# Fitting a helical minibinder to a GNAT acetyltransferase

How can a small protein cover a surface where aromatic rings and proline lie among charged side chains? Burying nonpolar atoms is generally favorable, but a polar group that loses its water needs a new partner. This site on a GNAT family acetyltransferase from Mangrovibacterium, spread over helices, strands and loops, poses both problems to a 63-residue binder with two helices.

Target sequence: MMEYHIDGYFFRPLQKETWPAFAQLFAPNGACDGCWCMWWKQNTKEYSEGRGQNNRKAMMQLVLDDTDLGLLAFSPQGEVCGWIAVAPRSNYKRLQNSRTLKPIDEQPVWSITCFFINRNFRGMGLAGKLVKAALSFVKEKGGSIVEAYPTVTEDGRVSSSSIYSGVPQVFERLGFEKVGEGGKRWIMRYYLK

Starting binder: MKLSKEEIEEELLKIYSDLMKIYFAAVFLVRKEGVNDPELYRLIRDTDKLIAIVGSIYIRLVD

Folding the sequences together gives this model.
Amino acid sequence: MMEYHIDGYFFRPLQKETWPAFAQLFAPNGACDGCWCMWWKQNTKEYSEGRGQNNRKAMMQLVLDDTDLGLLAFSPQGEVCGWIAVAPRSNYKRLQNSRTLKPIDEQPVWSITCFFINRNFRGMGLAGKLVKAALSFVKEKGGSIVEAYPTVTEDGRVSSSSIYSGVPQVFERLGFEKVGEGGKRWIMRYYLK
Amino acid sequence: MKLSKEEIEEELLKIYSDLMKIYFAAVFLVRKEGVNDPELYRLIRDTDKLIAIVGSIYIRLVD
């Protein structure tokens, strides 16, 4: 299994072997009222109808199908503490149908769409570590471009919604470049060698 | 059986978490302390296999 080590944290793909950790991380509320990270993979009707146990089952089926989904973060003590959703853009129905987040060009990209960080691990730079691990993961999978869609607030202040999408500063510090925008989001890219 | 499905899930998650702790502690000895012992590498490998086994059990019994 792929495994990345950054500053005492370790990162593993969401696979059958790590499903219990994902379920443990999401299980109290399914993160955002039963989302199970399915928002970008469904249209609004499918998502609303599937909230809770059906979204959990849908995500588990993707794991059983060996779909690239993202990475789990584990603390130095082995506690699951975070998640980053990263997969080929073509895997995200809601991105493909988005009027505001249109493709920049015809190049294939991998999209970072969602973070979830355990409350006890927030404010510790874990979002940046998750992005670093995602870049290594995408490179090992043969990807060339990683794209992200951080939310921009009018006053530059961090909002609660930025917990799930990140803020531009996280990506800028890691060498992502702004290549476009749509709605209240920037479109940012990192070009792997 | 005496345990509910939810209680079985809780026990499986305890086992999983404990195996993750053992795995990480063993990896720490190799990577940070430079311990180069064949039995330590075997511990890392075998604990990782046990983690995979628990994951498979969890999926069958809980999901």

Every structure and every verdict on binding here comes from computation, not measurement. Each variant is made from, and compared with, the parent sequence, meaning the best design up to that point. Its substitutions are carried forward only if it improves on that parent.

## S56->K

Is S56->K bad news for binding? No, the prediction is good news. Neither serine nor lysine at this position in the binder's second helix keeps a lasting contact with the target, so contacts do not explain the gain. Lysine's greater tendency to form a helix may contribute. K56 joins the parent sequence.

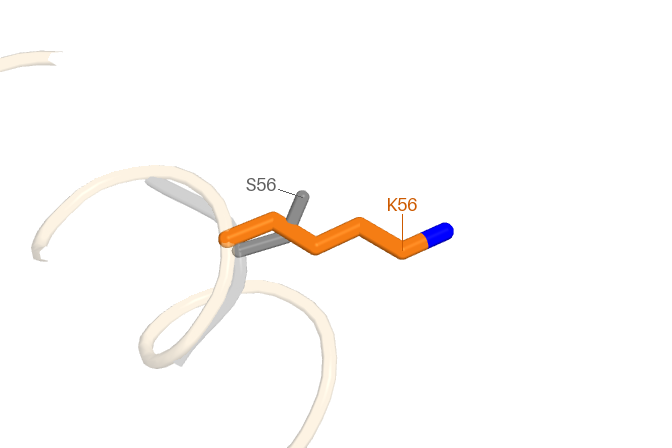
S56->K, with the old side chain gray and the new one orange; target residues, blue in these close-ups, are here too distant to draw. The close-ups each come from a single predicted structure, whose polar contacts are dashed; the description keeps to bonds found in a majority of the models.

## Y16->K/Y58->F

Does Y16->K/Y58->F weaken or strengthen the binder's grip? It greatly weakens the predicted grip, and the binder can no longer be placed reliably. In the parent, Y16 on the first helix hydrogen-bonds to the backbone of target E17 and lies against target P20 and A21. Y58 on the second helix covers target W19, P20 and A23 and hydrogen-bonds to target R56. Trading a ring for a flexible, charged lysine may be costly, but this pair does not separate the two effects.

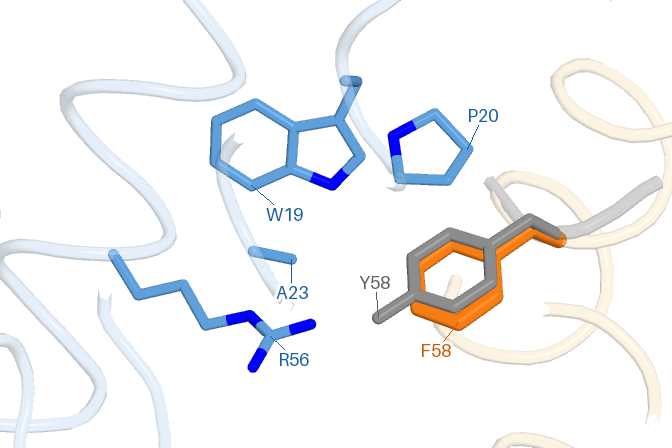
Y58->F, overlaid on the parent's pose, with target W19, P20, A23 and R56.

## K21->L/Y58->F

After K21->L/Y58->F, does the binder hold the target more or less avidly? Far less avidly, the prediction suggests, with no dependable bound arrangement. Binder K21, on the first helix, only grazes target Q77 in the parent. The variant removes its charge along with the hydroxyl of binder Y58, and the old contacts do not readily explain so large a loss.

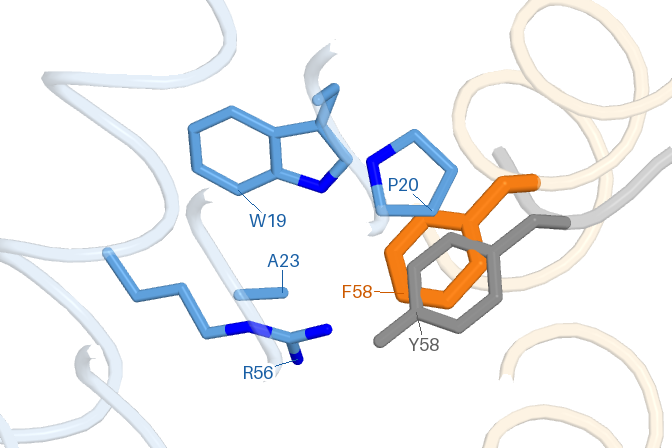
Y58->F beside target W19, P20, A23 and R56.

## F24->Y

Does F24->Y make this a weaker binder? Yes, it is predicted to be weaker. Binder F24, on the first helix, rests against target F10 and G78. Tyrosine keeps both and adds target F74, so touching more residues is no guarantee of improvement. Its hydroxyl may be poorly accommodated in this largely nonpolar patch.

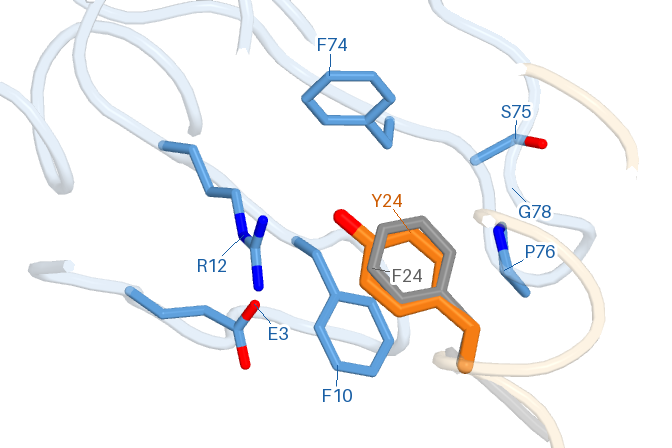
F24->Y among target residues including F10, R12, F74 and G78.

## L13->A

Does the L13->A variant lose affinity? Yes, much of the predicted affinity is lost, and its placement becomes uncertain. Binder L13 reaches from the first helix to target P20 and Q24. Alanine suits a helix, but its single methyl group is probably too short to fill that space.

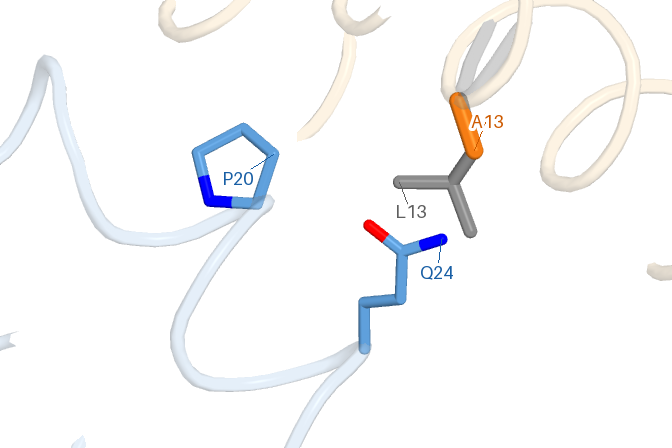
L13->A, overlaid on the parent's pose, with target P20 and Q24.

## R31->L

Is R31->L bad news for binding? Yes, very bad news in the prediction, which yields no trustworthy complex. Binder R31, late in the first helix, lies against target H5. Arginine is long and ends in a flat, charged group that can stack on a ring. Leucine lacks both the reach and the charge, and either could matter.

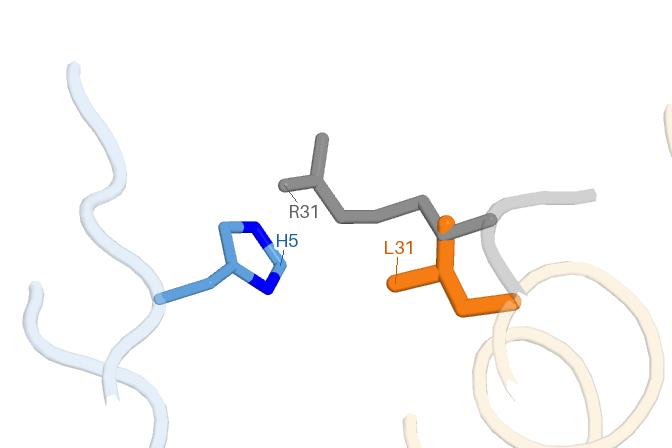
R31->L next to target H5.

## D63->Q

Does D63->Q weaken or strengthen the grip? It weakens the modelled grip sharply, leaving the binder's position unresolved. D63, the binder's last residue, forms a salt bridge with target R56, hydrogen-bonds to target W19 and sits against both W19 and M60. Glutamine can still form hydrogen bonds, but it is longer and neutral, so the lost charge pairing is a likely cause.

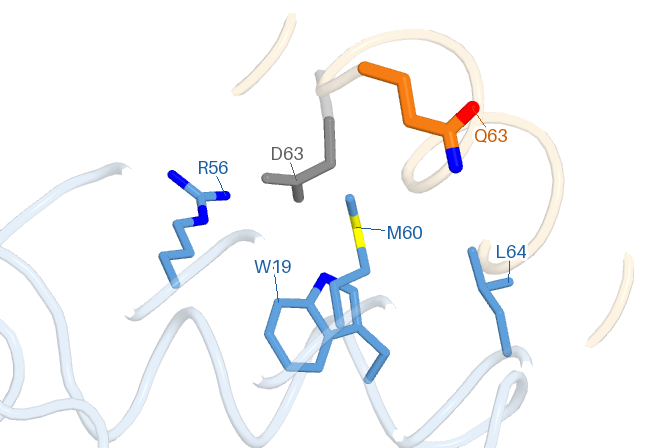
D63->Q with target W19, R56, M60 and L64.

## Y58->M/V62->E

After Y58->M/V62->E, is the target bound more or less avidly? Less avidly, by prediction. Of the tyrosine's partners, binder M58 keeps only target P20. At the end of the second helix, V62 merely brushes target R56, whereas E62 forms a salt bridge with it, hydrogen-bonds to target W19 and meets target M60.

The binder also shifts, separating its L13 from target P20, its Y16 from target A21 and its I59 from target K16. The new polar links apparently cannot repay the lost packing, though neither substitution is tested alone.

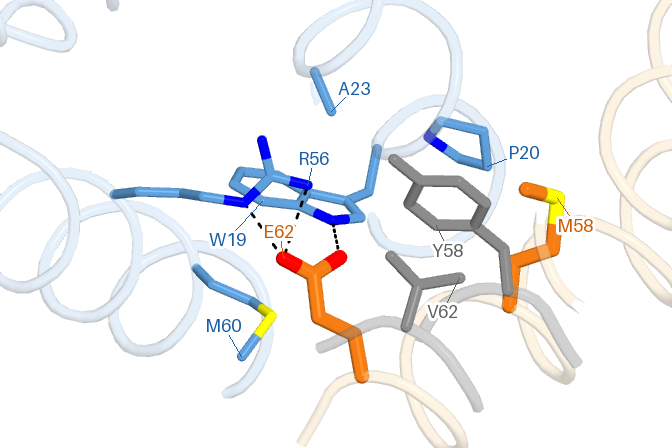
Y58->M/V62->E with target W19, P20, A23, R56 and M60.

## S17->E/F24->H

Does S17->E/F24->H make the binder weaker? Yes, computed binding is weaker. On the first helix, binder S17 hardly reaches target Q24, while glutamate hydrogen-bonds to it. Binder H24 retains target F10 and G78 and adds F74, as tyrosine does. A more polar ring may again be the problem, but the glutamate could share the blame.

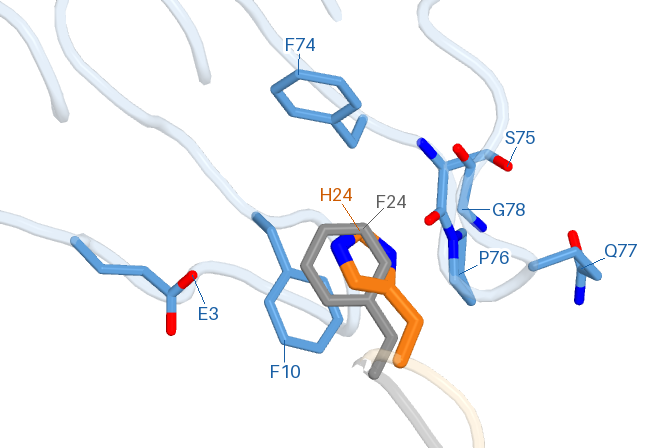
F24->H among target residues including F10, F74 and G78.

## Y23->F

Does the Y23->F variant lose affinity? Yes, predicted affinity falls steeply. Binder Y23, on the first helix, lies against target E3 and R12 and hydrogen-bonds to both. Phenylalanine preserves the packing but makes neither bond. Covering charged groups without offering them a polar partner probably accounts for the penalty.

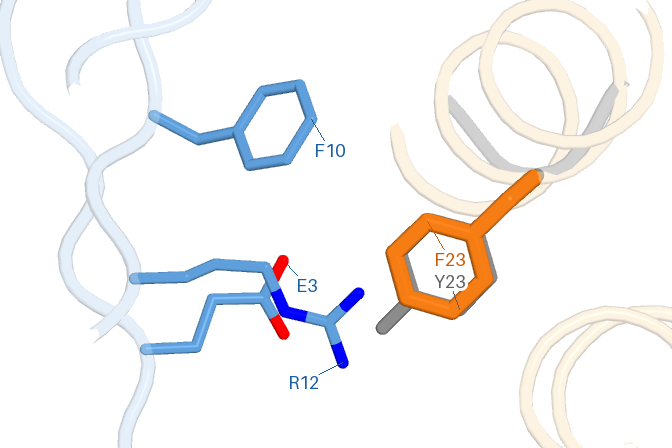
Y23->F with target E3, F10 and R12.

## G55->A

Is G55->A bad news for binding? No, it is good news for predicted binding. Binder G55, on the second helix, only skims target K16 and P20. Alanine settles against target E17 and P20, although binder A52 loses its contact with target E17. The added methyl plausibly fills a small gap and steadies the helix. A55 joins K56 in the parent sequence.

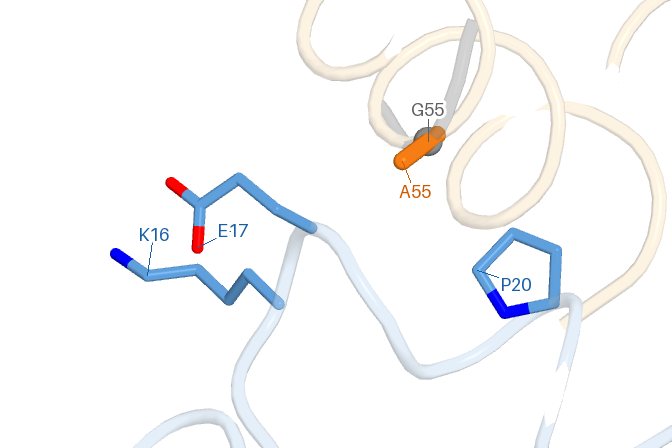
G55->A with target K16, E17 and P20.

## Y58->F

Does Y58->F alone weaken or strengthen the grip? Neither, the predicted grip is essentially unchanged. Phenylalanine still covers target W19, P20 and A23, giving up only the hydrogen bond to target R56. This points toward Y16->K and K21->L as the sources of the earlier losses, though those pairs come from a different parent. The parent sequence keeps Y58.

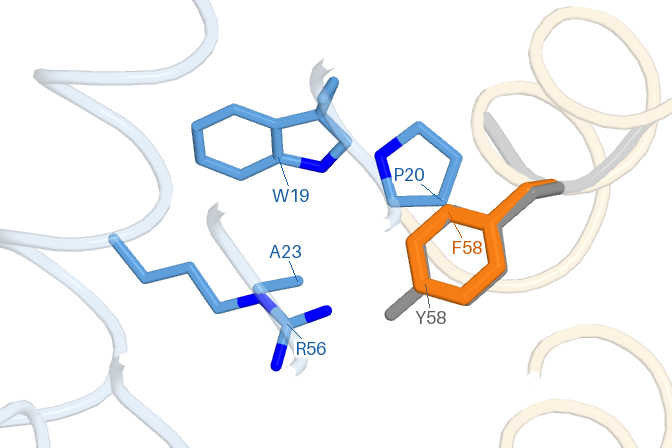
Y58->F with target W19, P20, A23 and R56.

## Y16->A/F24->L

After Y16->A/F24->L, does the binder attach more or less avidly? Less avidly, it appears from the model. Binder A16 loses the tyrosine's hold on target E17, P20 and A21, while binder L24 keeps target F10 but loses F74 and G78.

Nearby, binder M20 gains target F10 and G78, binder Y23 trades packing against target E3 for F10, and binder V27 loses target F10. Shrinking two aromatic side chains probably leaves gaps that these adjustments cannot fill, but the share of each is unknown.

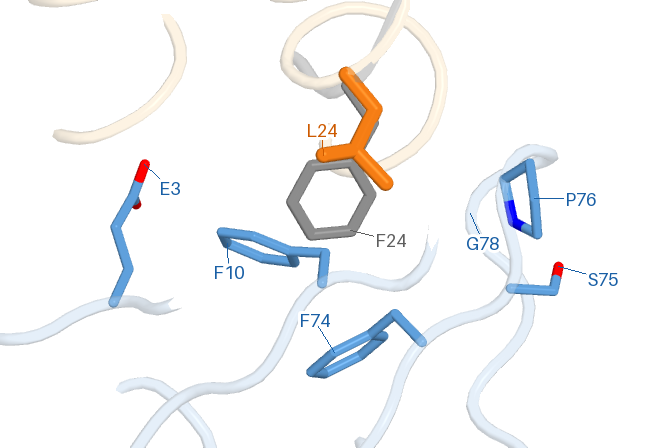
F24->L among target residues including F10, F74 and G78.

## I8->L/Y16->H

Does I8->L/Y16->H make this a weaker binder? Not weaker; it is predicted to be stronger, in fact. Binder position 8, on the first helix, has no persistent target partner before or after. Binder H16 keeps the hydrogen bond to the backbone of target E17 and the contact with P20, letting go of A21.

Elsewhere, binder K21 gains target G78, binder F24 trades G78 for target R12, and binder Y23 loses both its bond and its packing with R12. A compact hydrogen-bonding ring may fit better, or leucine may stabilize the helix. Neither can take sole credit, and both enter the parent sequence.

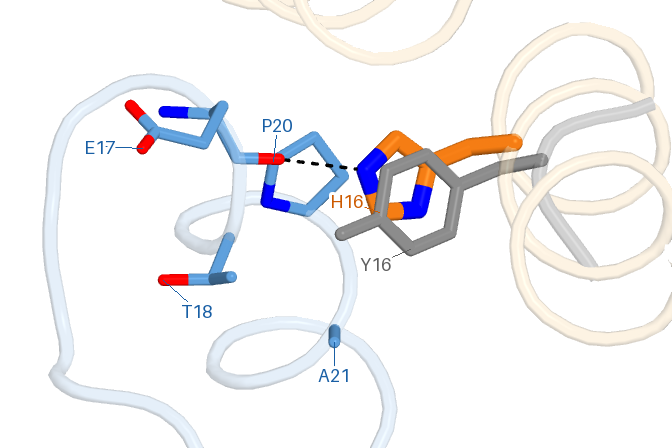
Y16->H with target E17, T18, P20 and A21.

## K21->M/D63->N

Does the K21->M/D63->N variant lose affinity? Yes, computed affinity drops. Binder M21 touches target G78 just as lysine does. Binder N63 stays against target M60, but loses the bond to target W19 and replaces the salt bridge to target R56 with a hydrogen bond. Together with D63->Q, this suggests that the side chain's negative charge matters, although methionine may contribute.

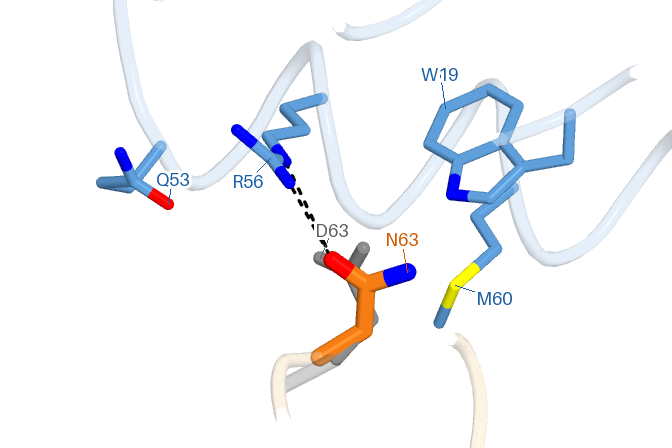
D63->N with target W19, Q53, R56 and M60.

## V27->H

Is V27->H bad news for binding? Yes, the prediction is bad news. Binder V27, on the first helix, lightly brushes target E3, H5 and F10. Histidine hydrogen-bonds to the first and presses against the other two, while binder F24 regains target G78. These gains do not explain the decline; partly burying a larger, polar ring may cost more than they return.

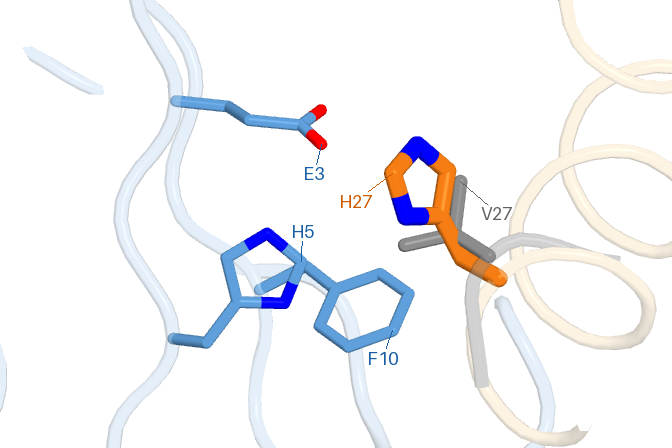
V27->H with target E3, H5 and F10.

## Y58->F alongside L8 and H16

Does Y58->F weaken or strengthen the grip of the updated parent? Neither, the modelled grip is again about the same. The ring stays against target W19, P20 and A23, and the lost bond to target R56 seems dispensable. The parent sequence retains Y58.

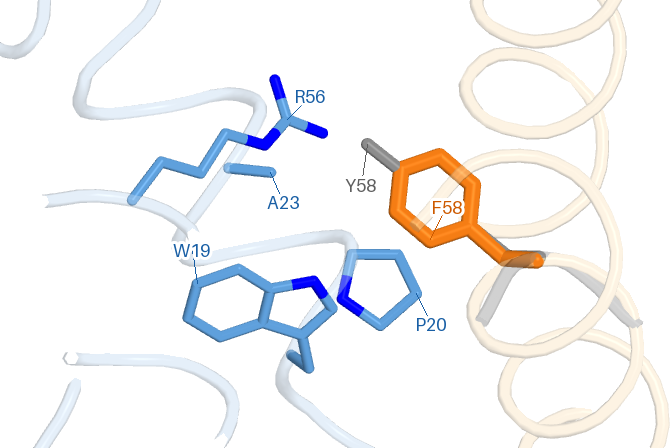
Y58->F near target W19, P20, A23 and R56.

## L13->I

After L13->I, is the target bound more or less avidly? Apparently neither; predicted binding looks unchanged. Isoleucine keeps target Q24 but loses P20. Set beside the alanine result, this suggests that nonpolar bulk matters more here than exact branching. L13 stays.

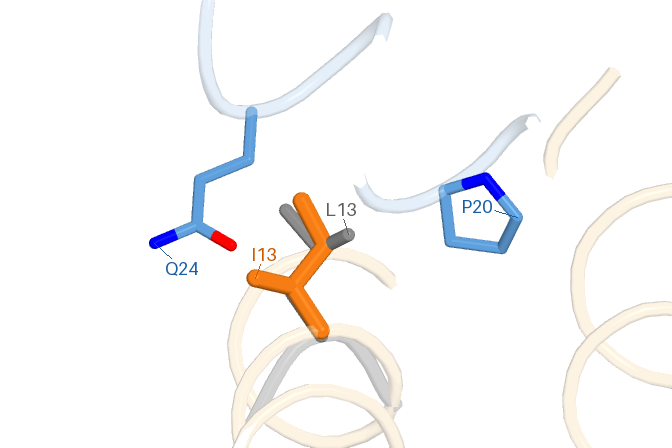
L13->I with target P20 and Q24.

## I8->L/Y16->H/G55->A/S56->K

The best design carries these four substitutions. It is predicted to bind far better than the starting binder, and its interface is modelled with confidence.

Final binder: MKLSKEELEEELLKIHSDLMKIYFAAVFLVRKEGVNDPELYRLIRDTDKLIAIVAKIYIRLVD

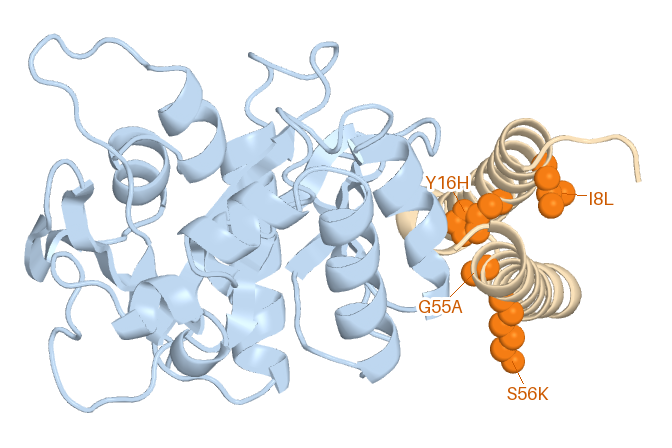
The final complex, with the target pale blue, the binder pale orange and side chains that differ from the start as orange spheres.

## What this target wants from a binder

Around target P20, the predictions favor close packing: leucine or isoleucine at binder position 13, a hydrogen-bonding ring at 16, alanine over glycine at 55, and tyrosine or phenylalanine at 58. Against target F10 and F74, they favor phenylalanine at binder position 24.

The favored polar residues are binder Y23, whose hydroxyl meets target E3, binder R31 beside target H5, and binder D63, paired with target R56 and W19. Lysine is also preferred to serine at binder position 56, despite having no steady partner. Binder E9 and D48 form salt bridges with target R56 and R12, respectively, and binder I59 rests against target K16, W19 and L64, but their importance is untested.

The predictions argue against cutting binder L13 down to alanine, removing the hydroxyl of Y23, replacing R31 with leucine, neutralizing the D63 side chain, or placing polar rings at 24 or 27. Paired substitutions suggest, less firmly, keeping binder K21 and the rings at 16 and 58. On this surface, an added hydrogen bond does not by itself earn a better prediction.